Substitutions in a minibinder against a bacterial NifU domain protein

The target is a bacterial NIF system FeS cluster assembly NifU C-terminal domain-containing protein.

Target sequence: MEKKGIEQELSNKVEEIFSKVKPSLGGADVRLREIRQGVVMLKYYPPLSNPSACHVDRTLMSKEIIKEVLEEQLKKLIPDFKEVILLED

Starting binder sequence: SRLRFIKLMIAKGMYFFMFEDENGNILVIPYSEISREYFESLLRNLSSPEDRKRFRERYYARQ

Predicted structure:
């Protein structure tokens, strides 16, 4: 069974969504780890930046907002979509 | 460029506007970083008059 072709196509589309979302992540990043039964597991990379003059820039792009942005986009792609899980470790 | 409003998100008492442009790029704009002029420009790109009214009311009431 050649399931790798289907998974690769889905992975490519997920990565395409990441590229369209990444500029609005406030310096944070995500990488696809696993998609299983509608659950999308992503490795989360916090912003790589020093607070400069204002805390607002960093705190306004919390994991909570990033998760919601990604869920909104991925629900259109993933069959039986359930949720995004941001893995920090 | 035409923007489609996707949703209003709230975290830690702050509002975030989520839009999609013509190319599918996602724009997330925190309320505190939007000038009035830029906000009004965004409203003109919204397709729904009801959304424009709702967001204008929310933006100006938060002062």
């Amino acid at each position: 069974m050649e399931k790798k072709g289907i998974e690769q196509e889905l992975s490519n589309k997920v990565e395409e969504i990441f590229s369209k979302v990444k500029p609005s992540l406030g310096g944070a990043d995500v990488r696809l780890r696993e998609i299983r039964q509608g659950v999308v597991m992503l490795k989360y990379y916090p912003p790589l930046s020093n607070p400069s003059a204002c805390h607002v820039d960093r705190t306004l792009m919390s994991k909570e907002i990033i998760k919601e942005v990604l869920e909104e986009q991925l629900k259109k792609l993933i069959p039986d979509f359930k949720e995004v899980i941001l893995l920090e470790d | 460029s035409r923007l489609r409003f996707i949703k209003l998100m709230i975290a830690k008492g702050m509002y975030f506007f989520m839009f999609e442009d013509e190319n599918g790029n996602i724009l997330v704009i925190p309320y505190s970083e939007i000038s009035r002029e830029y906000f009004e420009s965004l409203l003109r790109n919204l397709s729904s008059p009801e959304d424009r009214k709702r967001f204008r009311e929310r933006y100006y009431a938060r002062q």

All structures and effects on binding here are computed predictions, plausible estimates rather than measurements.

1. Lys7, on the binder's first strand, forms salt bridges with the target's Glu68 and Glu72. Does Lys7His bind more tightly than the starting design, our initial reference? No, it is predicted to bind less tightly, and the reference stays. The variant cannot be placed reliably, probably because histidine is too short and too seldom charged to serve both glutamates.

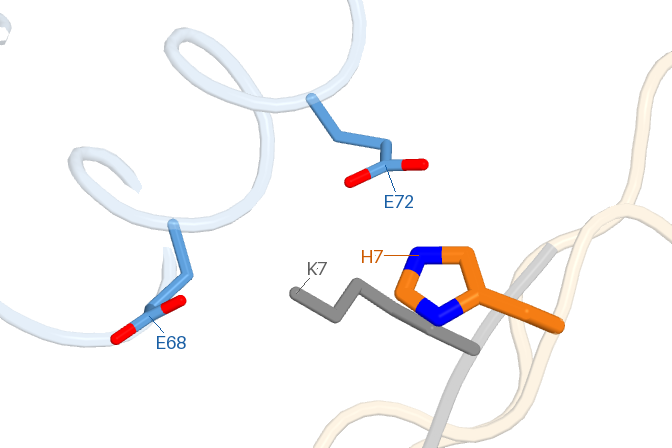
Lys7His beside target Glu68 and Glu72, with the old side chain gray, the new one orange and target residues blue. Throughout, dashed lines are the polar contacts of just the one model drawn; only those that persist from model to model count as bonds in the text.

2. Met18, on the binder's second strand, rests against target Val69, Glu72 and Gln73. Does Met18Leu damage the interface? Yes, predicted binding suffers. No dependable arrangement emerges. Leucine is also hydrophobic, but may lack the reach and flexibility to follow this target helix.

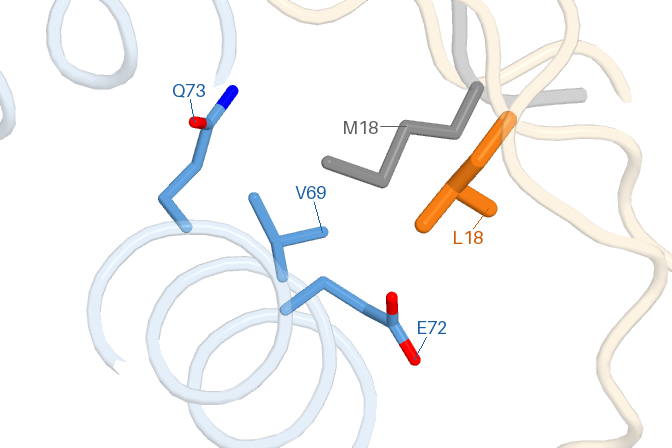
Met18Leu with target Val69, Glu72 and Gln73.

3. Leu27, on the binder's third strand, only grazes target Ser24. What consequence does Leu27Phe have? Essentially none is predicted, so leucine stays. Phenylalanine grazes the same serine, and its ring presumably finds little extra surface to cover.

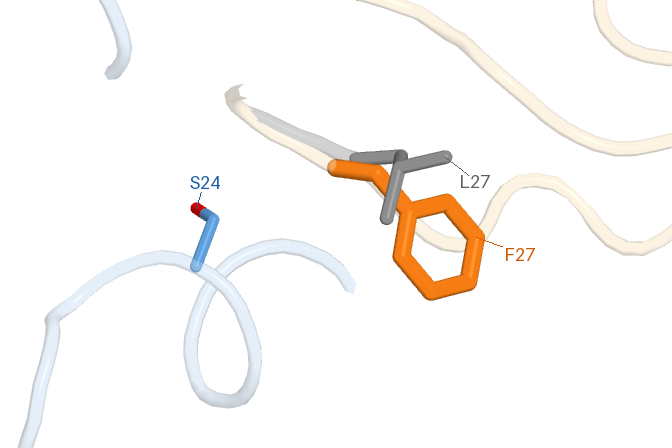
Leu27Phe near target Ser24.

4. Ile6, on the binder's first strand, leans on target Glu72. Does Ile6Leu make the binder stick better? No, modelled binding gets worse, and the binder's placement becomes uncertain. The two residues are the same size, so isoleucine's shape or its greater preference for strands may matter.

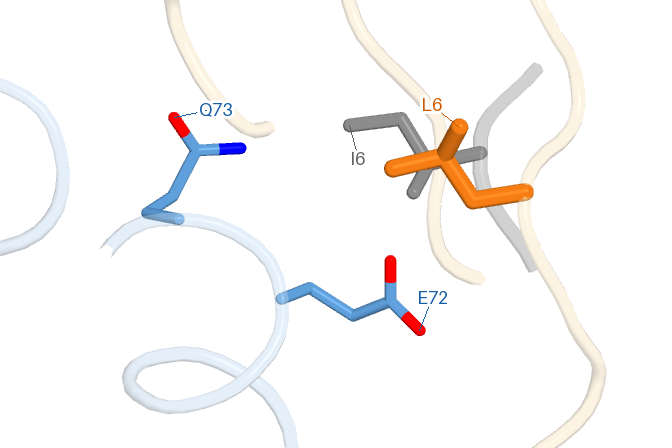
Ile6Leu with target Glu72 and Gln73.

5. Phe16, on the binder's second strand, lies against target Leu60, Met61 and Ile65. Does Phe16Leu bind more tightly than the reference? No, it is expected to bind less tightly. No clear binding mode is found, suggesting that leucine cannot span the target's loop and helix as the broad ring does.

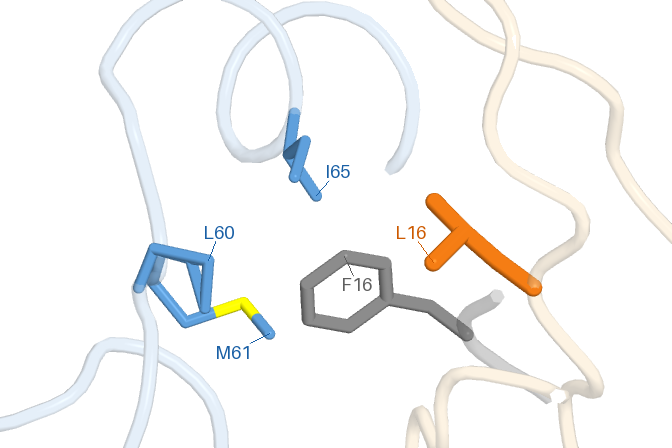
Phe16Leu with target Leu60, Met61 and Ile65.

6. Val28, on the binder's third strand, nestles among target Ser24, Met61 and Val69. Does Val28Met harm the interface? Yes, predicted binding suffers badly. The complex has no trustworthy geometry, perhaps because methionine is too long for a space that suits compact valine.

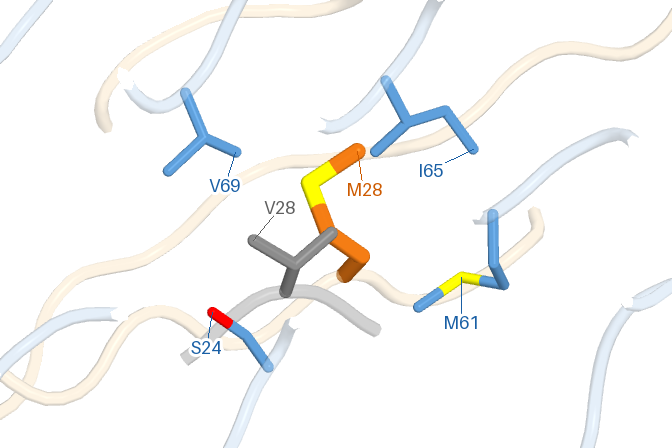
Val28Met among target Ser24, Met61, Ile65 and Val69.

7. Ala11, on the binder's first strand, touches target Ile65. What does Ala11Asp do to binding? Predicted binding becomes stronger, and this variant becomes the reference. Aspartate keeps the Ile65 contact and adds a hydrogen bond to target Ser62. That bond probably explains the gain, which comes even though binder Phe16 loses touch with target Leu60.

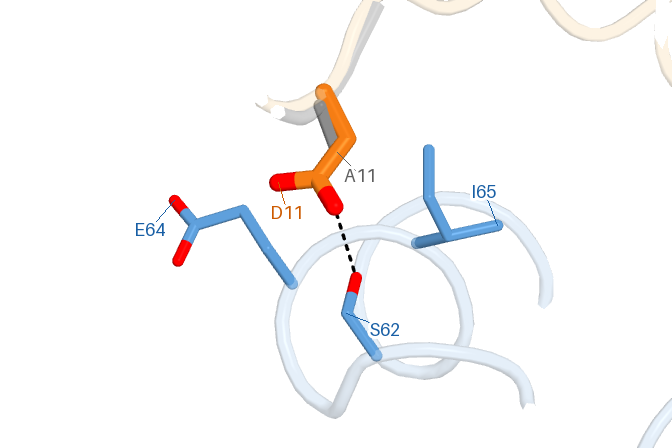
Ala11Asp with target Ser62, Glu64 and Ile65.

8. In the new reference, binder Lys7 lies against target Glu72 and forms a salt bridge with it. Does Lys7Ala help the binder stick? No, computed binding is far worse. The binder finds no convincing position, consistent with alanine offering neither the charge nor the long side chain that meets this acidic patch.

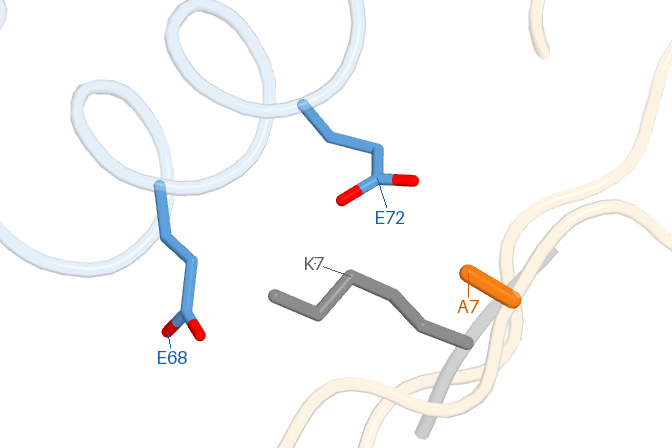
Lys7Ala opposite target Glu68 and Glu72.

9. Arg4, on the binder's first strand, sits near the target's Lys76, another positive charge. Does Arg4Glu bind more tightly than the reference? No, it is predicted to bind far less tightly. Reversing the charge might seem to replace repulsion with attraction, but no reliable complex results, and the contacts do not explain why.

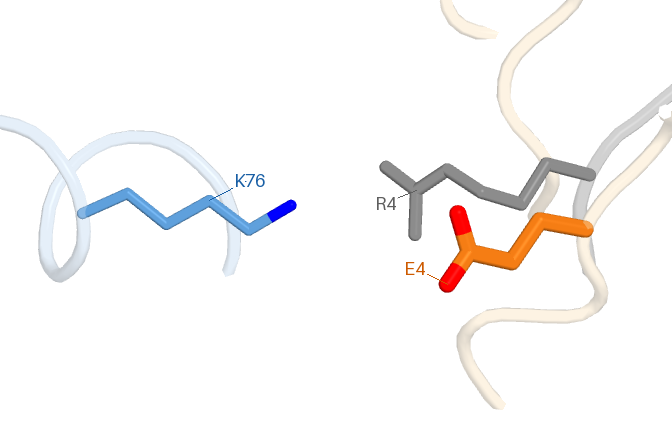
Arg4Glu near target Lys76.

10. Binder Val28 now contacts target Ser24 and Met61. Does Val28Trp damage the interface? Yes, modelled binding suffers severely, and the docking is left unresolved. Since methionine also fares badly here, the likely reason is a lack of room for large side chains.

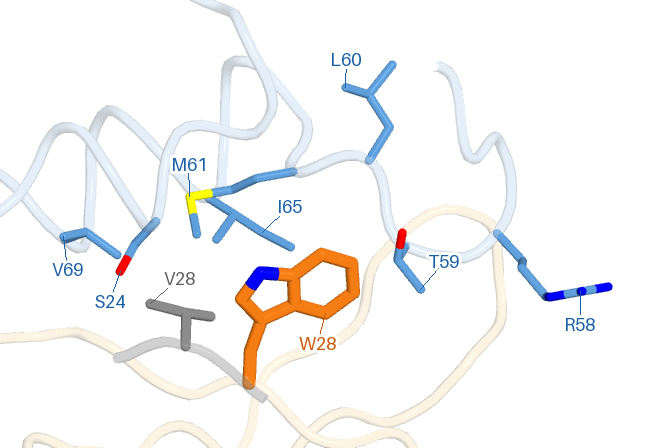
Val28Trp with surrounding target residues, including Ser24, Met61, Ile65 and Val69.

11. Arg62, in the binder's second helix, has no lasting contact with the target. What follows from Arg62Leu? Predicted binding becomes much stronger, and the substitution joins Ala11Asp in the reference. Leucine makes no consistent contact either, although binder Phe16 gains one with target Met61. An indirect effect on the binder's fold is possible, but the contacts hardly account for so large a gain.

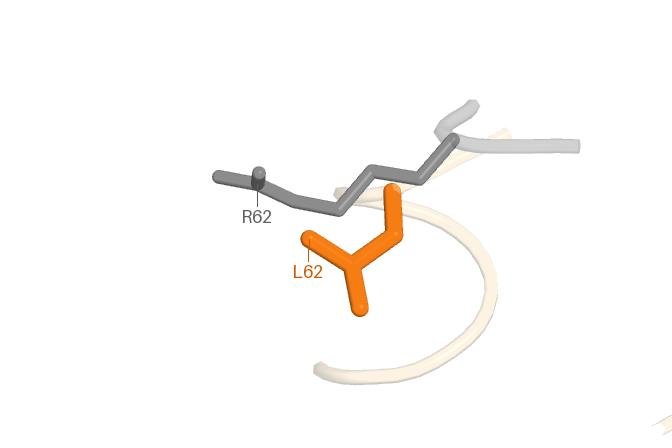
Arg62Leu, with the old binder laid onto the new pose and no target residue close enough to draw.

12. Asn23, in a binder loop, has a backbone hydrogen bond with target Lys20. Does Asn23Asp improve the binder's hold? No, predicted binding stays roughly where it was, and asparagine is kept. The bond persists, and the added negative charge apparently gains little from the nearby lysine.

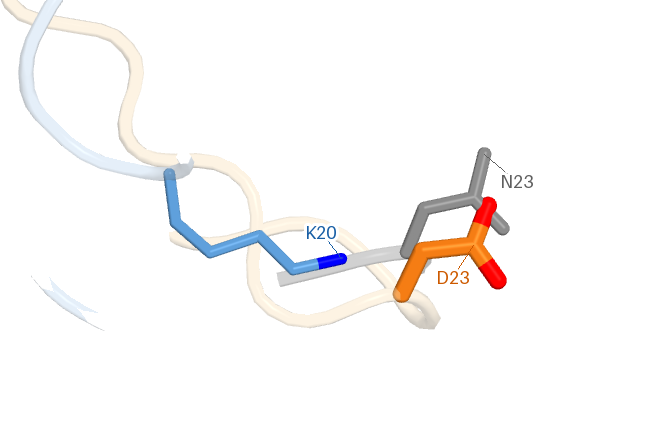
Asn23Asp beside target Lys20.

13. Gly24, on the binder's third strand, just brushes target Lys20. Does Gly24Tyr bind more tightly than the reference? No, it is computed to bind about as tightly, and is not adopted. Tyrosine has the same marginal contact, so its ring probably lies outside the interface.

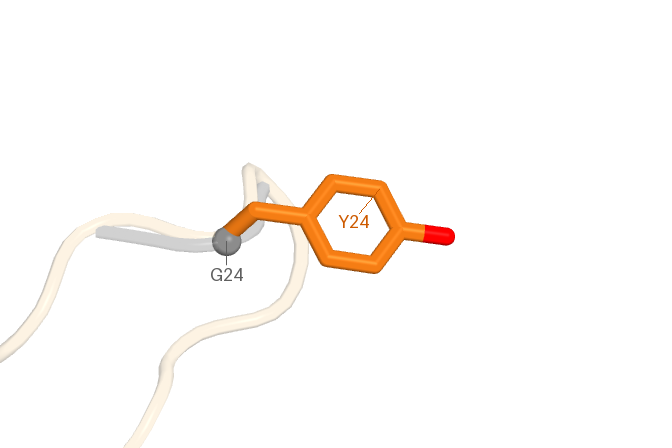
Gly24Tyr, with no target residue near enough to draw.

14. Met9, on the binder's first strand, fits against target Ile65, Glu68 and Val69. Does Met9Asn hurt the interface? Yes, predicted binding falls sharply. No credible bound structure emerges, probably because short, polar asparagine cannot cover the hydrophobic part of this helix.

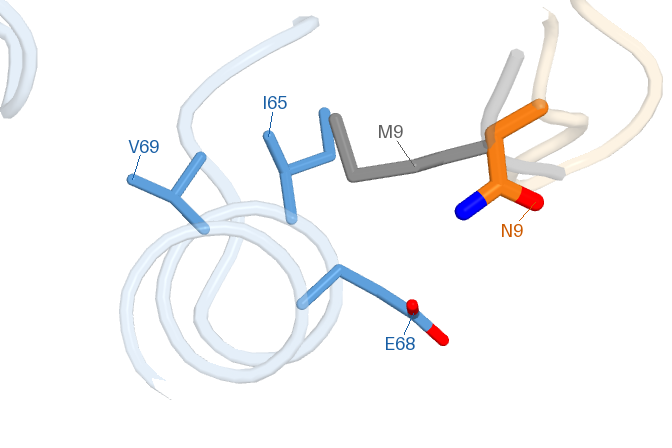
Met9Asn with target Ile65, Glu68 and Val69.

15. In this reference, binder Lys7 both presses against and forms salt bridges with target Glu68 and Glu72. What effect does Lys7Arg have? Modelled binding becomes much weaker. Arginine keeps both bridges but loses the close packing, while binder Phe16 parts from target Met61 and binder Met18 from target Gln73. Charge alone seems insufficient, and the bulkier tip may unsettle the surrounding fit.

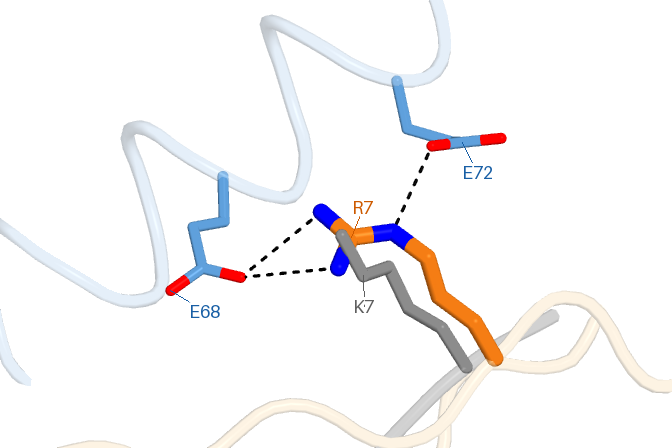
Lys7Arg facing target Glu68 and Glu72.

16. Glu33, in a binder loop, skims target Arg58 and Thr59. Does Glu33Lys make the binder stick better? No, predicted binding hardly moves, and the reference stands. Lysine skims only Thr59, and binder Pro30 loses its contact with that residue. Charge seems to count for little at this edge.

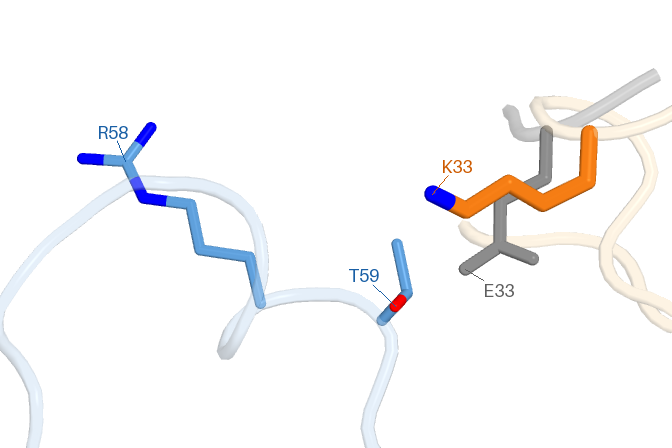
Glu33Lys near target Arg58 and Thr59.

17. Ile10, on the binder's first strand, scarcely reaches target Ile65. Does Ile10Glu bind more tightly than the reference? Yes, it is predicted to bind more tightly, and becomes the new reference. Glutamate makes the same faint contact, so the contacts leave the gain unexplained. A polar residue may simply suit this spot on the binder better.

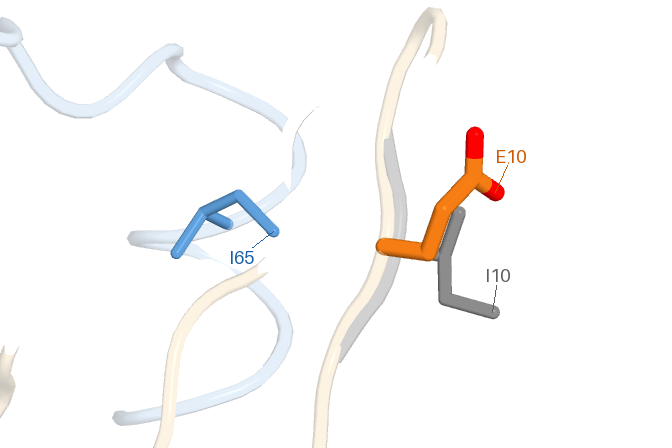
Ile10Glu near target Ile65.

18. Binder Phe16 now rests on target Thr59, Met61 and Ile65. Does Phe16Ala damage the interface? Yes, binding is expected to suffer, and phenylalanine stays. Alanine holds no stable contact, although binder Pro30 picks up target Met61. As with leucine, the smaller side chain probably leaves hydrophobic surface uncovered.

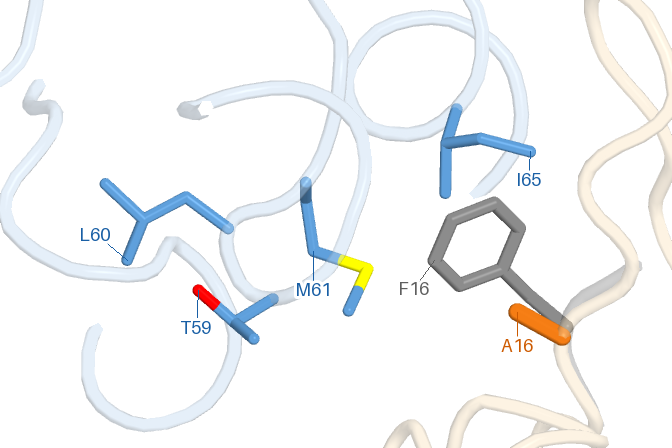
Phe16Ala with target Thr59, Leu60, Met61 and Ile65.

19. Binder Met9 still lies against target Ile65, Glu68 and Val69. What consequence does Met9Asn have now that the binder carries Glu10? Predicted binding again becomes much weaker, and the reference is unchanged. The placement is once more uncertain, supporting the idea that this position needs a long nonpolar side chain.

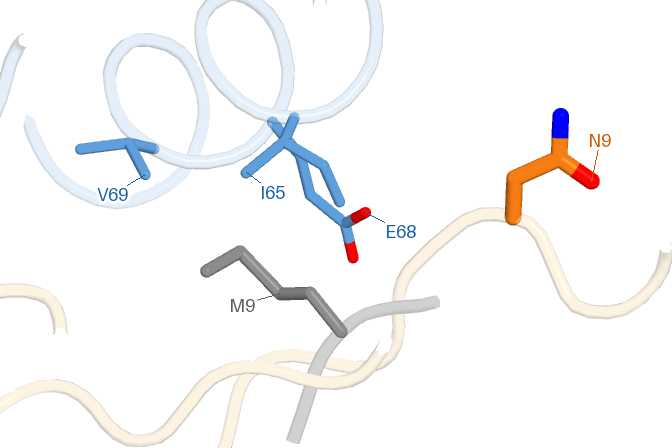
Met9Asn laid onto the earlier design's pose, with target Ile65, Glu68 and Val69.

The best design overall carries Ile10Glu, Ala11Asp and Arg62Leu. It is predicted to bind far better than the starting design, with a confidently modelled interface.

Final binder sequence: SRLRFIKLMEDKGMYFFMFEDENGNILVIPYSEISREYFESLLRNLSSPEDRKRFRERYYALQ

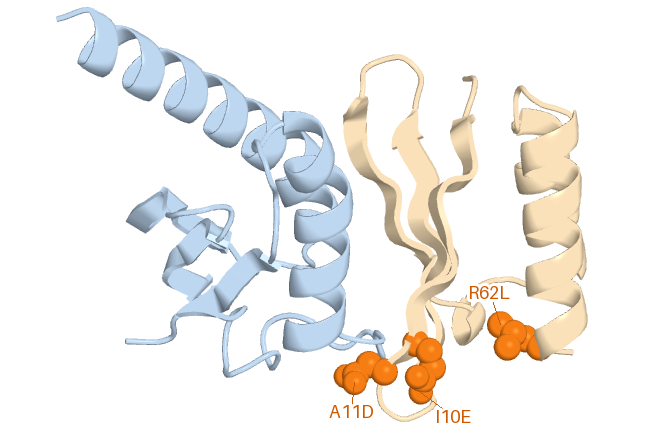
The whole final complex, with the target pale blue, the binder pale orange and side chains that differ from the start as orange spheres.

The predictions favor a binder whose strands cover the target's Met61, Ile65 and Val69 with closely fitting nonpolar side chains. On the binder, that means flexible methionines at 9 and 18, an aromatic ring at 16 and a compact valine at 28. Beside them, the target's Glu68 and Glu72 are best met by lysine at 7, with isoleucine at 6 also resting on Glu72. Aspartate at 11 adds a hydrogen bond to target Ser62. In the final model, binder Ile26 also pairs backbone to backbone with target Lys20, binder Glu20 forms a salt bridge with target Lys76, and binder Ser32 hydrogen bonds to target Thr59, though no round tests these positions.

The predictions also favor the binder's Glu10 and Leu62, and keeping its Arg4, for reasons the contacts do not reveal, while the substitutions tried at 23, 24, 27 and 33 matter little. They argue against enlarging position 28, shrinking 16 or making 9 short and polar. Even conservative swaps, such as arginine at 7 or leucine at 6 or 18, are predicted to weaken binding, so side chain shape appears to matter here as well as chemical class.